# Substitutions in an antibody Fv against a DUF7683 domain

The target was a DUF7683 domain-containing protein from Microcystis aeruginosa, possibly just one domain of it: MNNKIDNIELIRVLVWFNKDNDDYVGEYTLNILDINELKKIFNVTDSDEQMINCYPVFVEQASYLESLLNIEIDLEKYDYFVECYGNK

The starting Fv (numbered sequentially along each chain, with H: for heavy, L: for light and no prefix for target residues): VH: EVQLVESGGALVQPGRSLRLSCAASGFNFGPANLHWVRQAPGKGLEWVSGIKRFSTGTGYADSVKGRFTISRDNAKNSLYLQVNSLRAEDTALYYCVKIYRSYFIALGDVDYDSYWGQGTLVTVSS VL: DIVMTQFPLSLPVTPGEPASISCRSSQSLLQSNGYNTLDWYLQKPGQSPQLLIYLASNRDSGVPDRFSGSGSGTDFTLKISRVEAEDVGVYYCMQVSATLTFGQGTRLEIK

Structure prediction before any mutation:
């Protein structure tokens, strides 16, 4: 269990939008991930230690996430991002 | 503090070109969707062009397609609009606009903001 | 192409009275996540537009609670429960997608 700074629990989500009109399409909560491996694949710098910023999903990240989550990612139709939220 | 500072507006003759710039600070630039919006004197607001976060796409209003080019430099936190073949009807105050949208249904939460600069004036007159 | 239509375009109001502004979209703004991508802005004389309401019904930070937004799909309403002198300006609805589209604006004036 990730310990919370200031009682804020961090939740990471894969979210995606329609490329043509930027409409929200879906989301997938990332519950079981090795954050160190995730930071490596997304080229996260040491300045974002807890990976709280928004990161785009391109081909390399898509291959990793498809394998890890057993989902299909269609970069031709959608824009995908990994985002982090604090539990309020 | 979020700041958007436009520059590059000028008085020019029809057919000339300008490069409008927007210097951004106080927020994470990469994930922001950015837009140019203009307002002709005494008129309403008109969207001109947009560029998606992480430079993943661009769009243009029909009135400017083929003449205007939007770009962003994520390393310099800057948004640009190259405005070519200017016409009298392009006379307006040009705003830099940041819109960030993040939806997270699982928590019933949304992260949304919208910030506008003070604008840079382009006047096209013979 | 999404078209945004506001009414009324001119709204004279006695101070202390309520005001209501309508906005209609040519296409539904309701997303699959249940949010409507419709914002309301106030442009006071000589100023840049200021966000009042985002996603149809959420007040921006610092916006007085006399402002409220409602509606879904294609029909949206901005209400001011009690108009004050500082509320004078032009109100715009705006849809947010890959593009931005504004209504024509509603000029609110004190009569």
């Amino acid at each position: 269990m990730n310990n919370k700074i200031d009682n804020i629990e961090l939740i990471r989500v894969l979210v995606w939008f329609n490329k043509d009109n930027d409409d929200y399409v879906g989301e997938y909560t990332l519950n079981i991930l090795d954050i160190n491996e995730l930071k490596k694949i997304f080229n996260v710098t040491d300045s974002d230690e807890q990976m709280i910023n928004c990161y785009p999903v391109f081909v390399e990240q898509a291959s990793y996430l498809e394998s890890l989550l057993n989902i299909e990612i269609d970069l031709e139709k959608y824009d995908y991002f990994v985002e982090c939220y604090g539990n309020k | 503090e979020v700041q958007l500072v436009e520059s590059g507006g000028a008085l020019v003759q029809p057919g000339r070109s300008l490069r409008l710039s927007c210097a951004a600070s106080g927020f994470n630039f990469g994930p922001a969707n950015l837009h140019w919006v203009r307002q002709a004197p005494g008129k309403g607001l008109e969207w001109v062009s947009g560029i998606k976060r992480f430079s993943t796409g661009t769009g243009y209003a029909d009135s400017v397609k083929g003449r205007f080019t939007i770009s962003r430099d994520n390393a310099k936190n800057s948004l640009y609009l190259q405005v070519n073949s200017l016409r009298a009807e392009d006379t307006a105050l040009y705003y830099c606009v940041k819109i960030y949208r993040s939806y997270f249904i699982a928590l019933g939460d949304v992260d949304y903001d919208s910030y506008w600069g003070q604008g840079t004036l382009v006047t096209v007159s013979s | 192409d999404i078209v945004m239509t506001q009414f009324p375009l001119s709204l004279p109001v006695t101070p202390g009275e309520p005001a209501s502004i309508s906005c209609r979209s040519s296409q539904s703004l309701l997303q699959s996540n249940g949010y409507n991508t419709l914002d309301w802005y106030l442009q006071k004389p000589g100023q840049s537009p200021q966000l009042l309401i985002y996603l149809a019904s959420n007040r921006d930070s610092g916006v007085p609670d006399r402002f409220s937004g409602s509606g879904s799909g294609t029909d949206f309403t901005l209400k001011i429960s009690r108009v004050e002198a500082e509320d004078v300006g032009v109100y715009y609805c705006m849809q947010v997608s890959a593009t931005l589209t504004f209504g024509q604006g509603t000029r609110l004036e004190i009569k």

All structures and outcomes here were predicted by computation, not measured in experiments.

## 1. H:F54L, H:S102D, H:I105M and H:D109S

Carrying H:F54L, H:S102D, H:I105M and H:D109S, the binder formed a predicted interaction weaker than that of the starting Fv, which remained the working design.

In CDR-H2, H:L54 kept the phenylalanine's contacts with C54, P56 and F81 and added Y55. In CDR-H3, H:M105 loosened against Y24, H:S109 grazed K88, and H:D102 lost the serine's hydrogen bond to E83. The salt bridge from H:R53 also shifted from E83 to D22. Placing an aspartate near acidic E83 may have been repulsive, although this mutant could not separate the four effects.

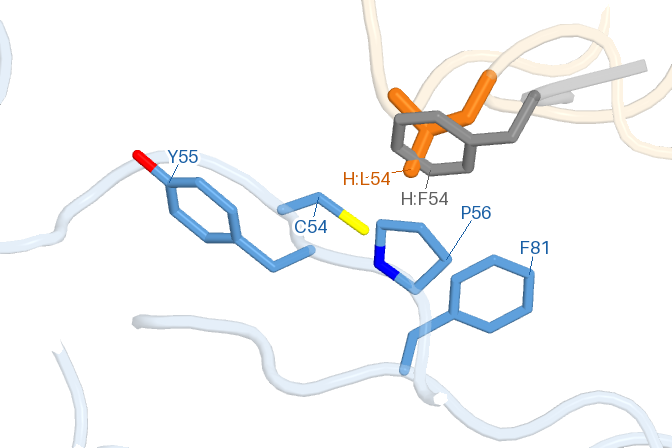
H:F54L beside C54, Y55, P56 and F81, with the old side chain gray, the new one orange and target residues blue. In every panel, a dashed line is a polar contact in that particular model; the discussion ignores those that don't recur across predictions.

## 2. H:P31T, H:R53D and L:S32N

The binder was modified through H:P31T, H:R53D and L:S32N, and its predicted affinity fell sharply.

Previously, H:P31 had rested on C54, L:S32 had hydrogen-bonded to the Y24 backbone, and H:R53 had lain against F81 while pairing with E83. The mutant could not be placed reliably on the target, so its contacts were unknown. Reversing the charge opposite E83 was a plausible cause, but was not tested alone.

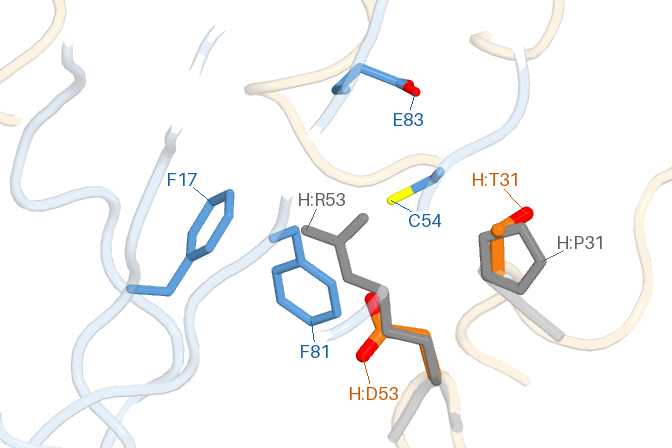
H:R53D and H:P31T with target residues F17, C54, F81 and E83.

## 3. H:F54L, H:Y103E and L:S97E

When H:F54L, H:Y103E and L:S97E were introduced into the working design, modelled binding declined steeply.

No dependable binding geometry emerged, leaving only the old contacts as clues. The mutant removed two aromatic rings: H:F54 from C54, P56 and F81, and H:Y103 from F17 and Y24. It also put a glutamate where L:S97 had brushed N21 and D22. Both lost ring packing and added negative charge near an acidic loop could have contributed.

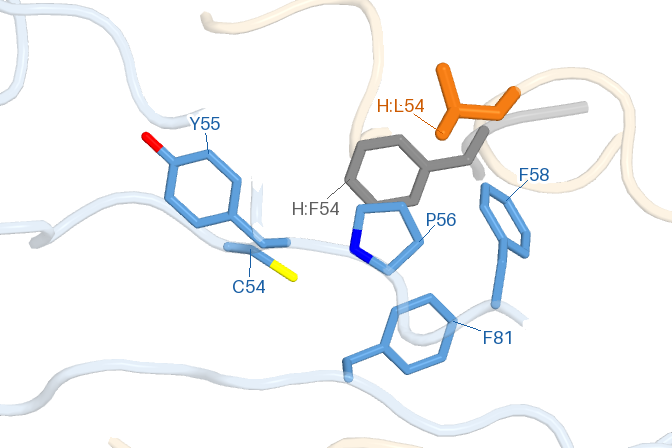
H:F54L, overlaid on the working design's pose, with C54, Y55, P56, F58 and F81.

## 4. H:N33F, H:F54I and L:S32W

Relative to the working design, H:N33F, H:F54I and L:S32W made the Fv a much poorer predicted binder.

H:N33 had hydrogen-bonded to D22, and L:S32 to the Y24 backbone. Bulky aromatics replaced both small polar groups, while a branched side chain replaced the ring lying on C54, P56 and F81. Any of these might have spoiled the fit, and the modelled complex was too uncertain to say which.

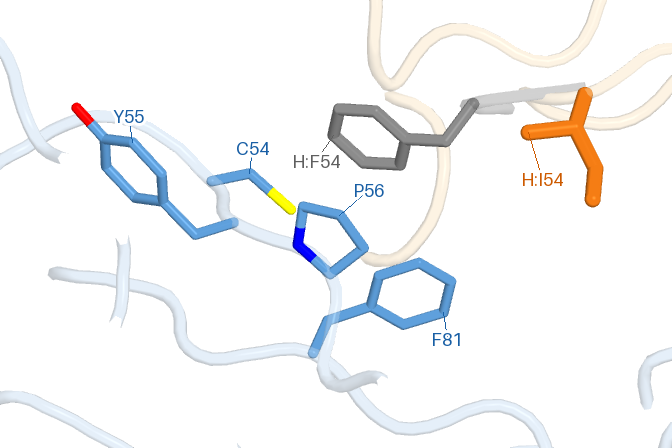
H:F54I, superimposed on the working design's pose, near C54, Y55, P56 and F81.

## 5. H:K52Y, H:R53T and H:D109N

With H:K52Y, H:R53T and H:D109N, the computed association with the target deteriorated greatly.

H:D109 had made no lasting contact, but H:K52 had bonded to the K19 backbone and formed a salt bridge with D79, while H:R53 had engaged F81 and E83. The mutant had no trustworthy placement. Removing two positive charges that each faced a target carboxylate offered the likeliest explanation.

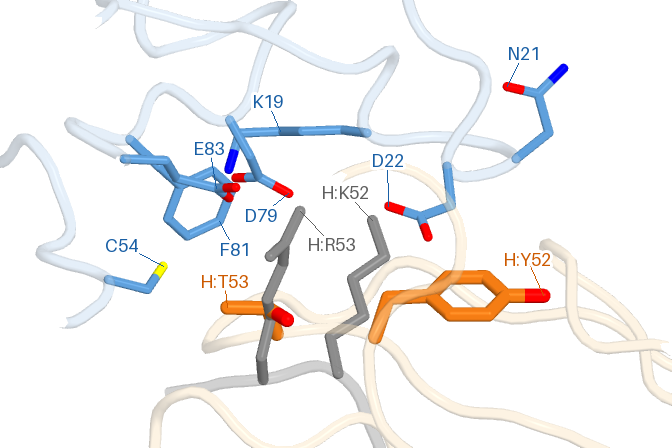
H:K52Y and H:R53T among target residues including K19, D22, D79, F81 and E83.

## 6. H:S102K

Carrying H:S102K, the binder was predicted to bind far better than the working design, and the substitution was carried forward.

Serine had offered a hydrogen bond to E83. Lysine instead lay along E83 and Y85 and hydrogen-bonded to the C84 backbone. As the only substitution, it accounted for the gain. Its long hydrocarbon stem probably supplied packing that serine could not, while its positive tip suited the acidic surroundings, unlike the aspartate of mutant 1.

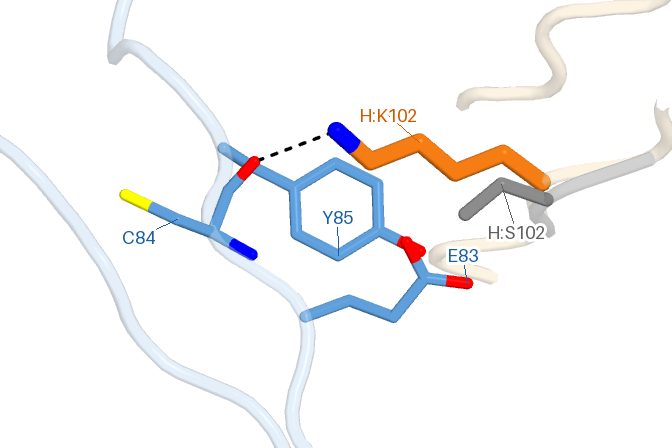
H:S102K with target residues E83, C84 and Y85.

## 7. H:K52R, H:Y103W, H:F104I and H:I105L

Carrying H:K52R, H:Y103W, H:F104I and H:I105L, the binder formed a much weaker predicted interaction than the new working design did.

H:R52 kept the lysine's partners and added N18 and D22. H:W103 still met F17 and Y24 but lost a backbone hydrogen bond to Y85, and H:L105 lost one to E27. H:I104 retained only Y85, whereas phenylalanine had also covered I11, V13 and E27. These conservative-looking changes may together have unsettled CDR-H3, despite the arginine's extra contacts.

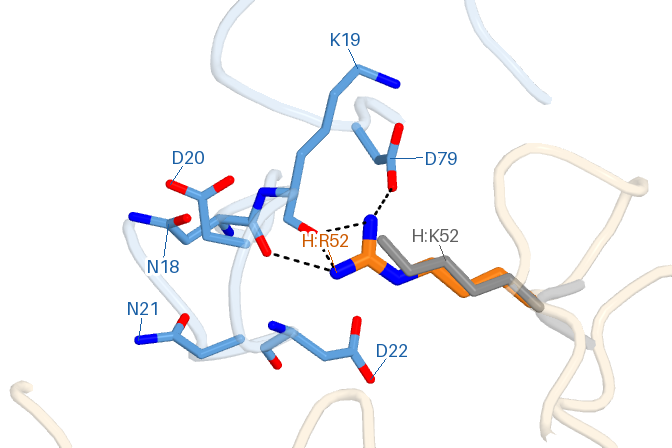
H:K52R beside target residues N18 through D22 and D79.

## 8. H:F54I

The binder was modified through H:F54I alone, and its expected affinity dropped steeply.

Phenylalanine had sat against C54, P56 and F81, whereas the isoleucine mutant found no reliable docking position. Hydrophobicity alone thus appeared insufficient: a flat ring probably fitted the proline and aromatic surfaces better than a beta-branched side chain. This substitution might also have been enough to explain mutant 4.

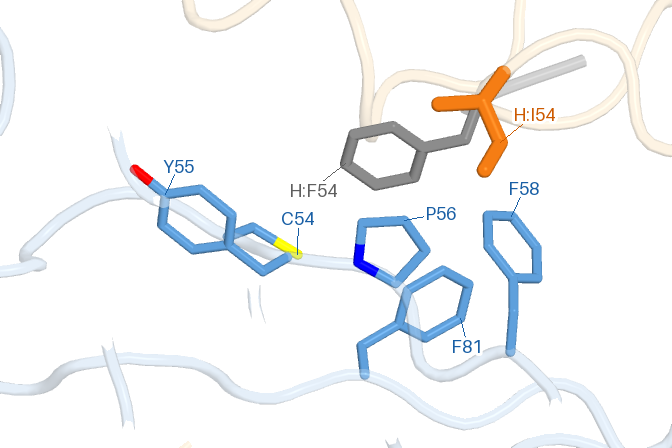
H:F54I, placed on the working design's pose, with C54, Y55, P56, F58 and F81.

## 9. L:S97W

When L:S97W was introduced into the working design, predicted binding declined sharply.

This CDR-L3 serine had only skimmed N21 and D22. Tryptophan pressed against N21, and L:S32 gained a hydrogen bond to D23, but H:N33 and H:R101 lost hydrogen bonds to D22, as did L:Q31 to the Y24 backbone. The large ring probably crowded the polar network around this target loop.

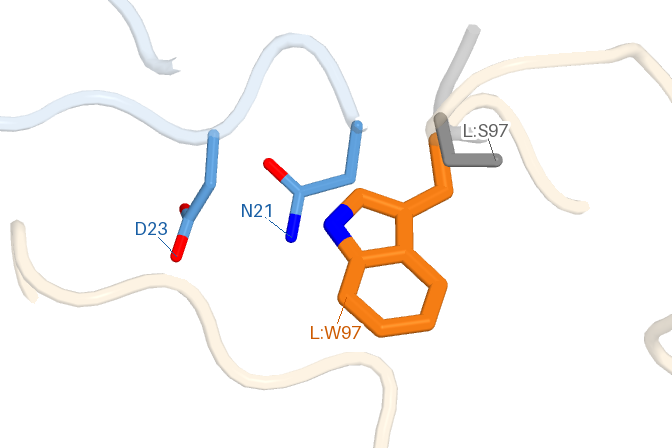
L:S97W with target residues N21 and D23.

## 10. H:F104M, L:S32R and L:N33R

Relative to the working design, H:F104M, L:S32R and L:N33R made the Fv a far poorer binder in the prediction.

H:M104 reduced the ring's broad contact to a glancing touch on Y85. L:R33 stayed on Y24 and added a hydrogen bond, but L:R32 and L:Q31 lost theirs to its backbone. The backbones of H:I105 and H:A106 also lost their bonds to E27. Disturbance in either CDR-L1 or CDR-H3 could have been responsible.

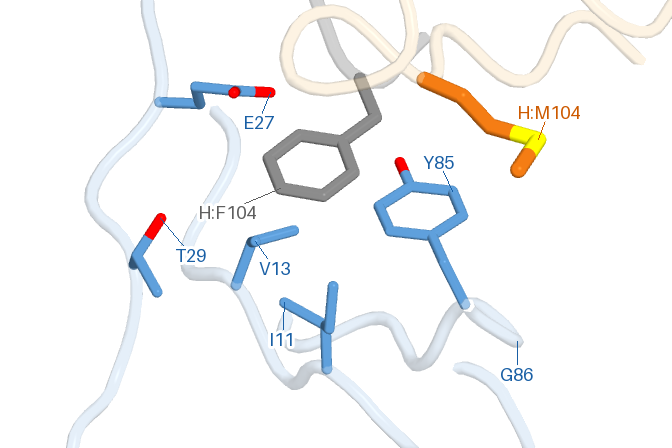
H:F104M among I11, V13, E27, T29, Y85 and G86.

## 11. H:N33L

With H:N33L, the modelled association with the target deteriorated markedly.

Leucine is close to asparagine in size, but its side chain cannot donate a hydrogen bond, and the bond from this CDR-H1 position to D22 gave way to a faint contact. Packing of H:F104 on E27 and L:Q31 on D23 also disappeared. The D22 carboxylate most likely needed a well-placed polar partner here.

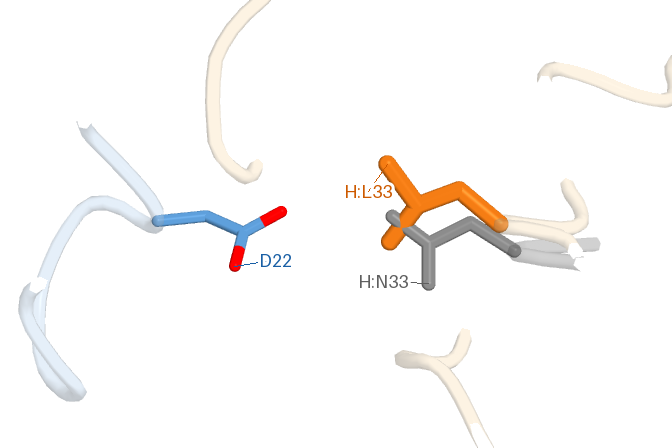
H:N33L beside target residue D22.

## 12. H:N33H, H:Y100W, L:S32R and L:N33S

Carrying H:N33H, H:Y100W, L:S32R and L:N33S, the binder was expected to bind far worse than the working design.

H:H33, although polar, did not preserve the bond to D22, and H:W100 lost a marginal contact with E83. L:S33 remained against Y24, but L:R32 and L:Q31 no longer bonded to its backbone, and H:Y103 came away from it. A looser hold on both D22 and Y24 may have explained the result, with no one substitution singled out.

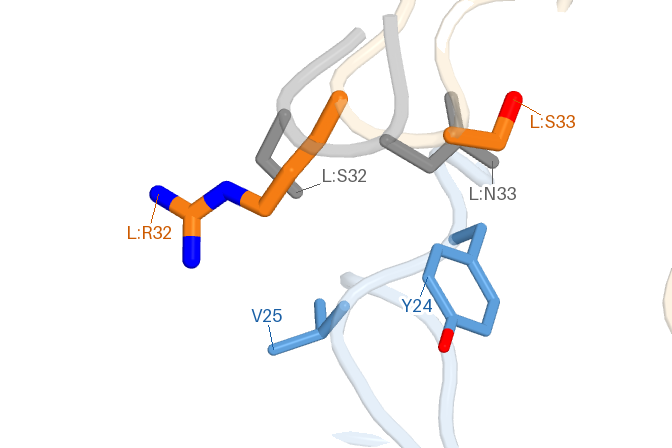
L:S32R and L:N33S with target residues Y24 and V25.

## 13. L:N33D

Carrying L:N33D, the binder formed a computed interaction far weaker than that of the working design.

Aspartate rested on Y24 just as asparagine had, so the differences lay elsewhere. H:R101 lost its salt bridge and hydrogen bond to D22, and H:F104 left E27. New contacts from H:K52, H:R53 and L:Q31 did not compensate. A negative charge near the acidic D22 and D23 may have disturbed the surrounding charge pairing.

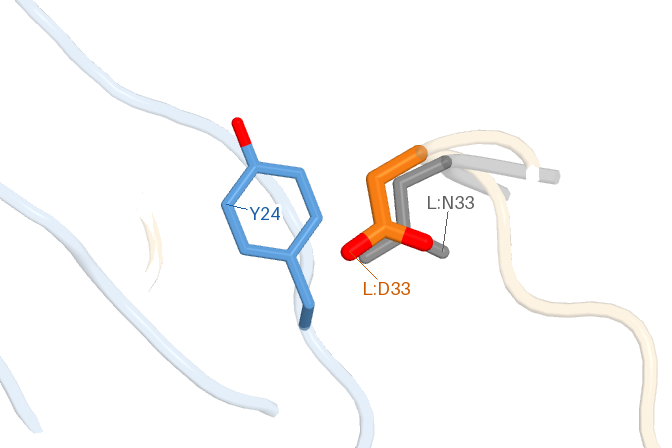
L:N33D beside target residue Y24.

## 14. H:R53K, H:R101K and H:F104H

The binder was modified through H:R53K, H:R101K and H:F104H, and its predicted affinity rose. All three joined the working design.

Both lysines preserved the arginines' salt bridges, H:K53 to E83 and H:K101 to D22, although the latter lost a hydrogen bond to the D22 backbone. H:H104 kept only the Y85 contact. H:A106 and H:L107 now settled against Y85, with H:A106 adding a backbone hydrogen bond, while H:N28, H:Y103 and H:I105 lost hydrogen bonds.

Regrouping of CDR-H3 around Y85 may have helped, but no substitution could be credited alone. The broad packing of H:F104, also lost in mutants 7 and 10, was apparently dispensable in this setting.

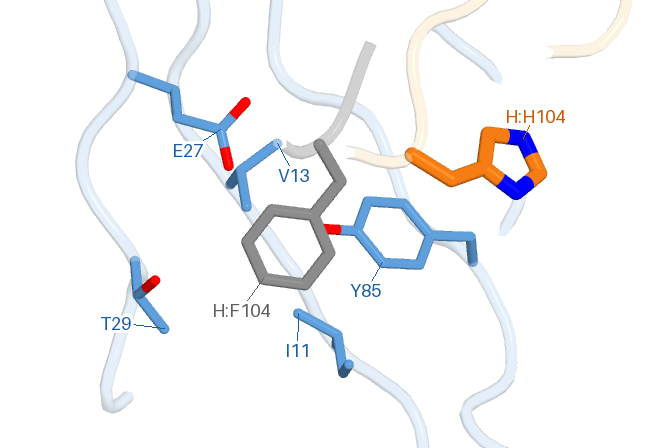
H:F104H with I11, V13, E27, T29 and Y85.

## 15. H:I105T, L:L30V, L:S32A and L:S97G

When H:I105T, L:L30V, L:S32A and L:S97G were introduced, predicted binding improved, and this mutant became the working design.

H:I105 had leaned on Y24 and E27. Threonine gave up Y24 but hydrogen-bonded to E27 and, through its backbone, to Y85. L:A32 exchanged hydrogen bonds to the Y24 and V25 backbones for packing, and L:Q31 gained packing on Y24. L:G97 eased away from N21, while L:V30, like leucine before it, made no steady contact. A hydroxyl beside E27 and less bulk in the light chain were both plausible contributors.

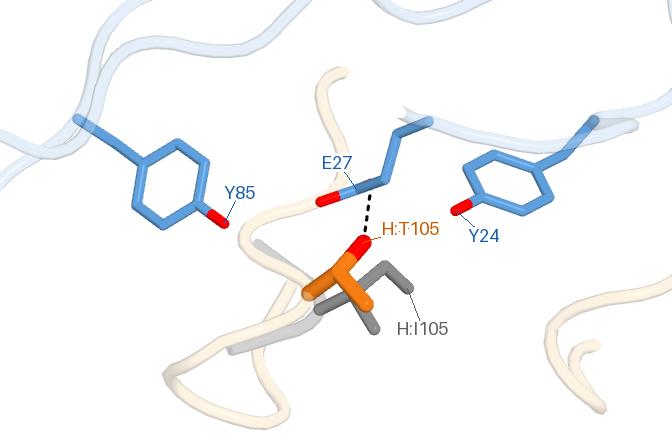
H:I105T with target residues Y24, E27 and Y85.

## 16. H:N28F, H:F54Y and H:Y103E

Relative to the working design, H:N28F, H:F54Y and H:Y103E made the Fv a much poorer predicted binder.

H:F28 made fuller contact with N53, and H:Y54 kept the ring's packing while adding Y55 and a hydrogen bond to the C54 backbone. However, H:E103 left F17 and only grazed Y24 and E27, and H:K101 lost its hold on F17 and D22. Exchanging an aromatic ring for an acid, as in mutant 3, was the leading suspect, though neither mutant isolated it.

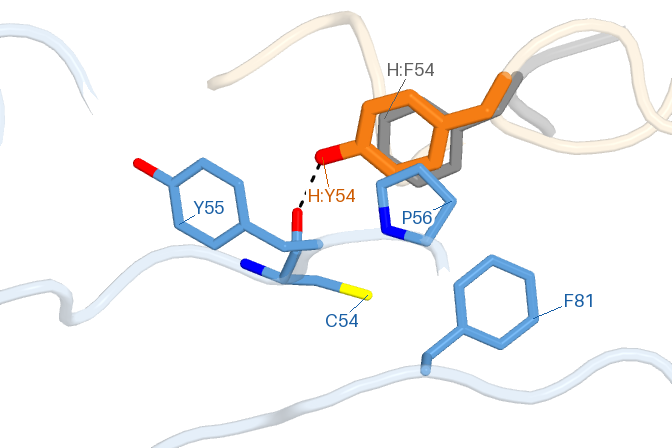
H:F54Y beside C54, Y55, P56 and F81.

## The final design and what the target favored

Mutant 15 was the best design overall, predicted to bind far better than the start. It carried H:R53K, H:R101K, H:S102K, H:F104H, H:I105T, L:L30V, L:S32A and L:S97G.

Final sequence: VH: EVQLVESGGALVQPGRSLRLSCAASGFNFGPANLHWVRQAPGKGLEWVSGIKKFSTGTGYADSVKGRFTISRDNAKNSLYLQVNSLRAEDTALYYCVKIYKKYHTALGDVDYDSYWGQGTLVTVSS VL: DIVMTQFPLSLPVTPGEPASISCRSSQSLVQANGYNTLDWYLQKPGQSPQLLIYLASNRDSGVPDRFSGSGSGTDFTLKISRVEAEDVGVYYCMQVGATLTFGQGTRLEIK

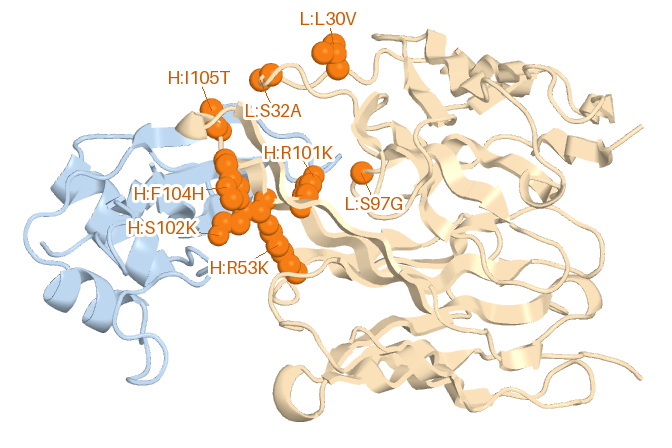
The final complex, with the target pale blue, the binder pale orange and side chains that differ from the start as orange spheres.

The predictions favored positive side chains facing the target's acidic residues: H:K52 at D79, H:K53 at E83, H:K101 at D22 and H:K102 along E83 and C84. Of these, only H:K102 was shown to bring a gain by itself. They also favored aromatic rings at H:F54, against C54, P56 and F81, and probably at H:Y103, against F17 and Y24.

Around these anchors, the preferred design kept the amide of H:N33 on D22, set a hydroxyl at H:T105 beside E27 and gathered H:H104 through H:L107 around Y85. Its light chain met the stretch from N21 to V25 with neutral residues: amides at L:Q31 and L:N33, and small residues at L:A32, L:G97 and L:A98.

The predictions argued against adding acids to the interface, removing the CDR-H2 positive charges, replacing H:F54 with isoleucine, making H:N33 hydrophobic, or crowding the target's N21 loop with a bulky side chain.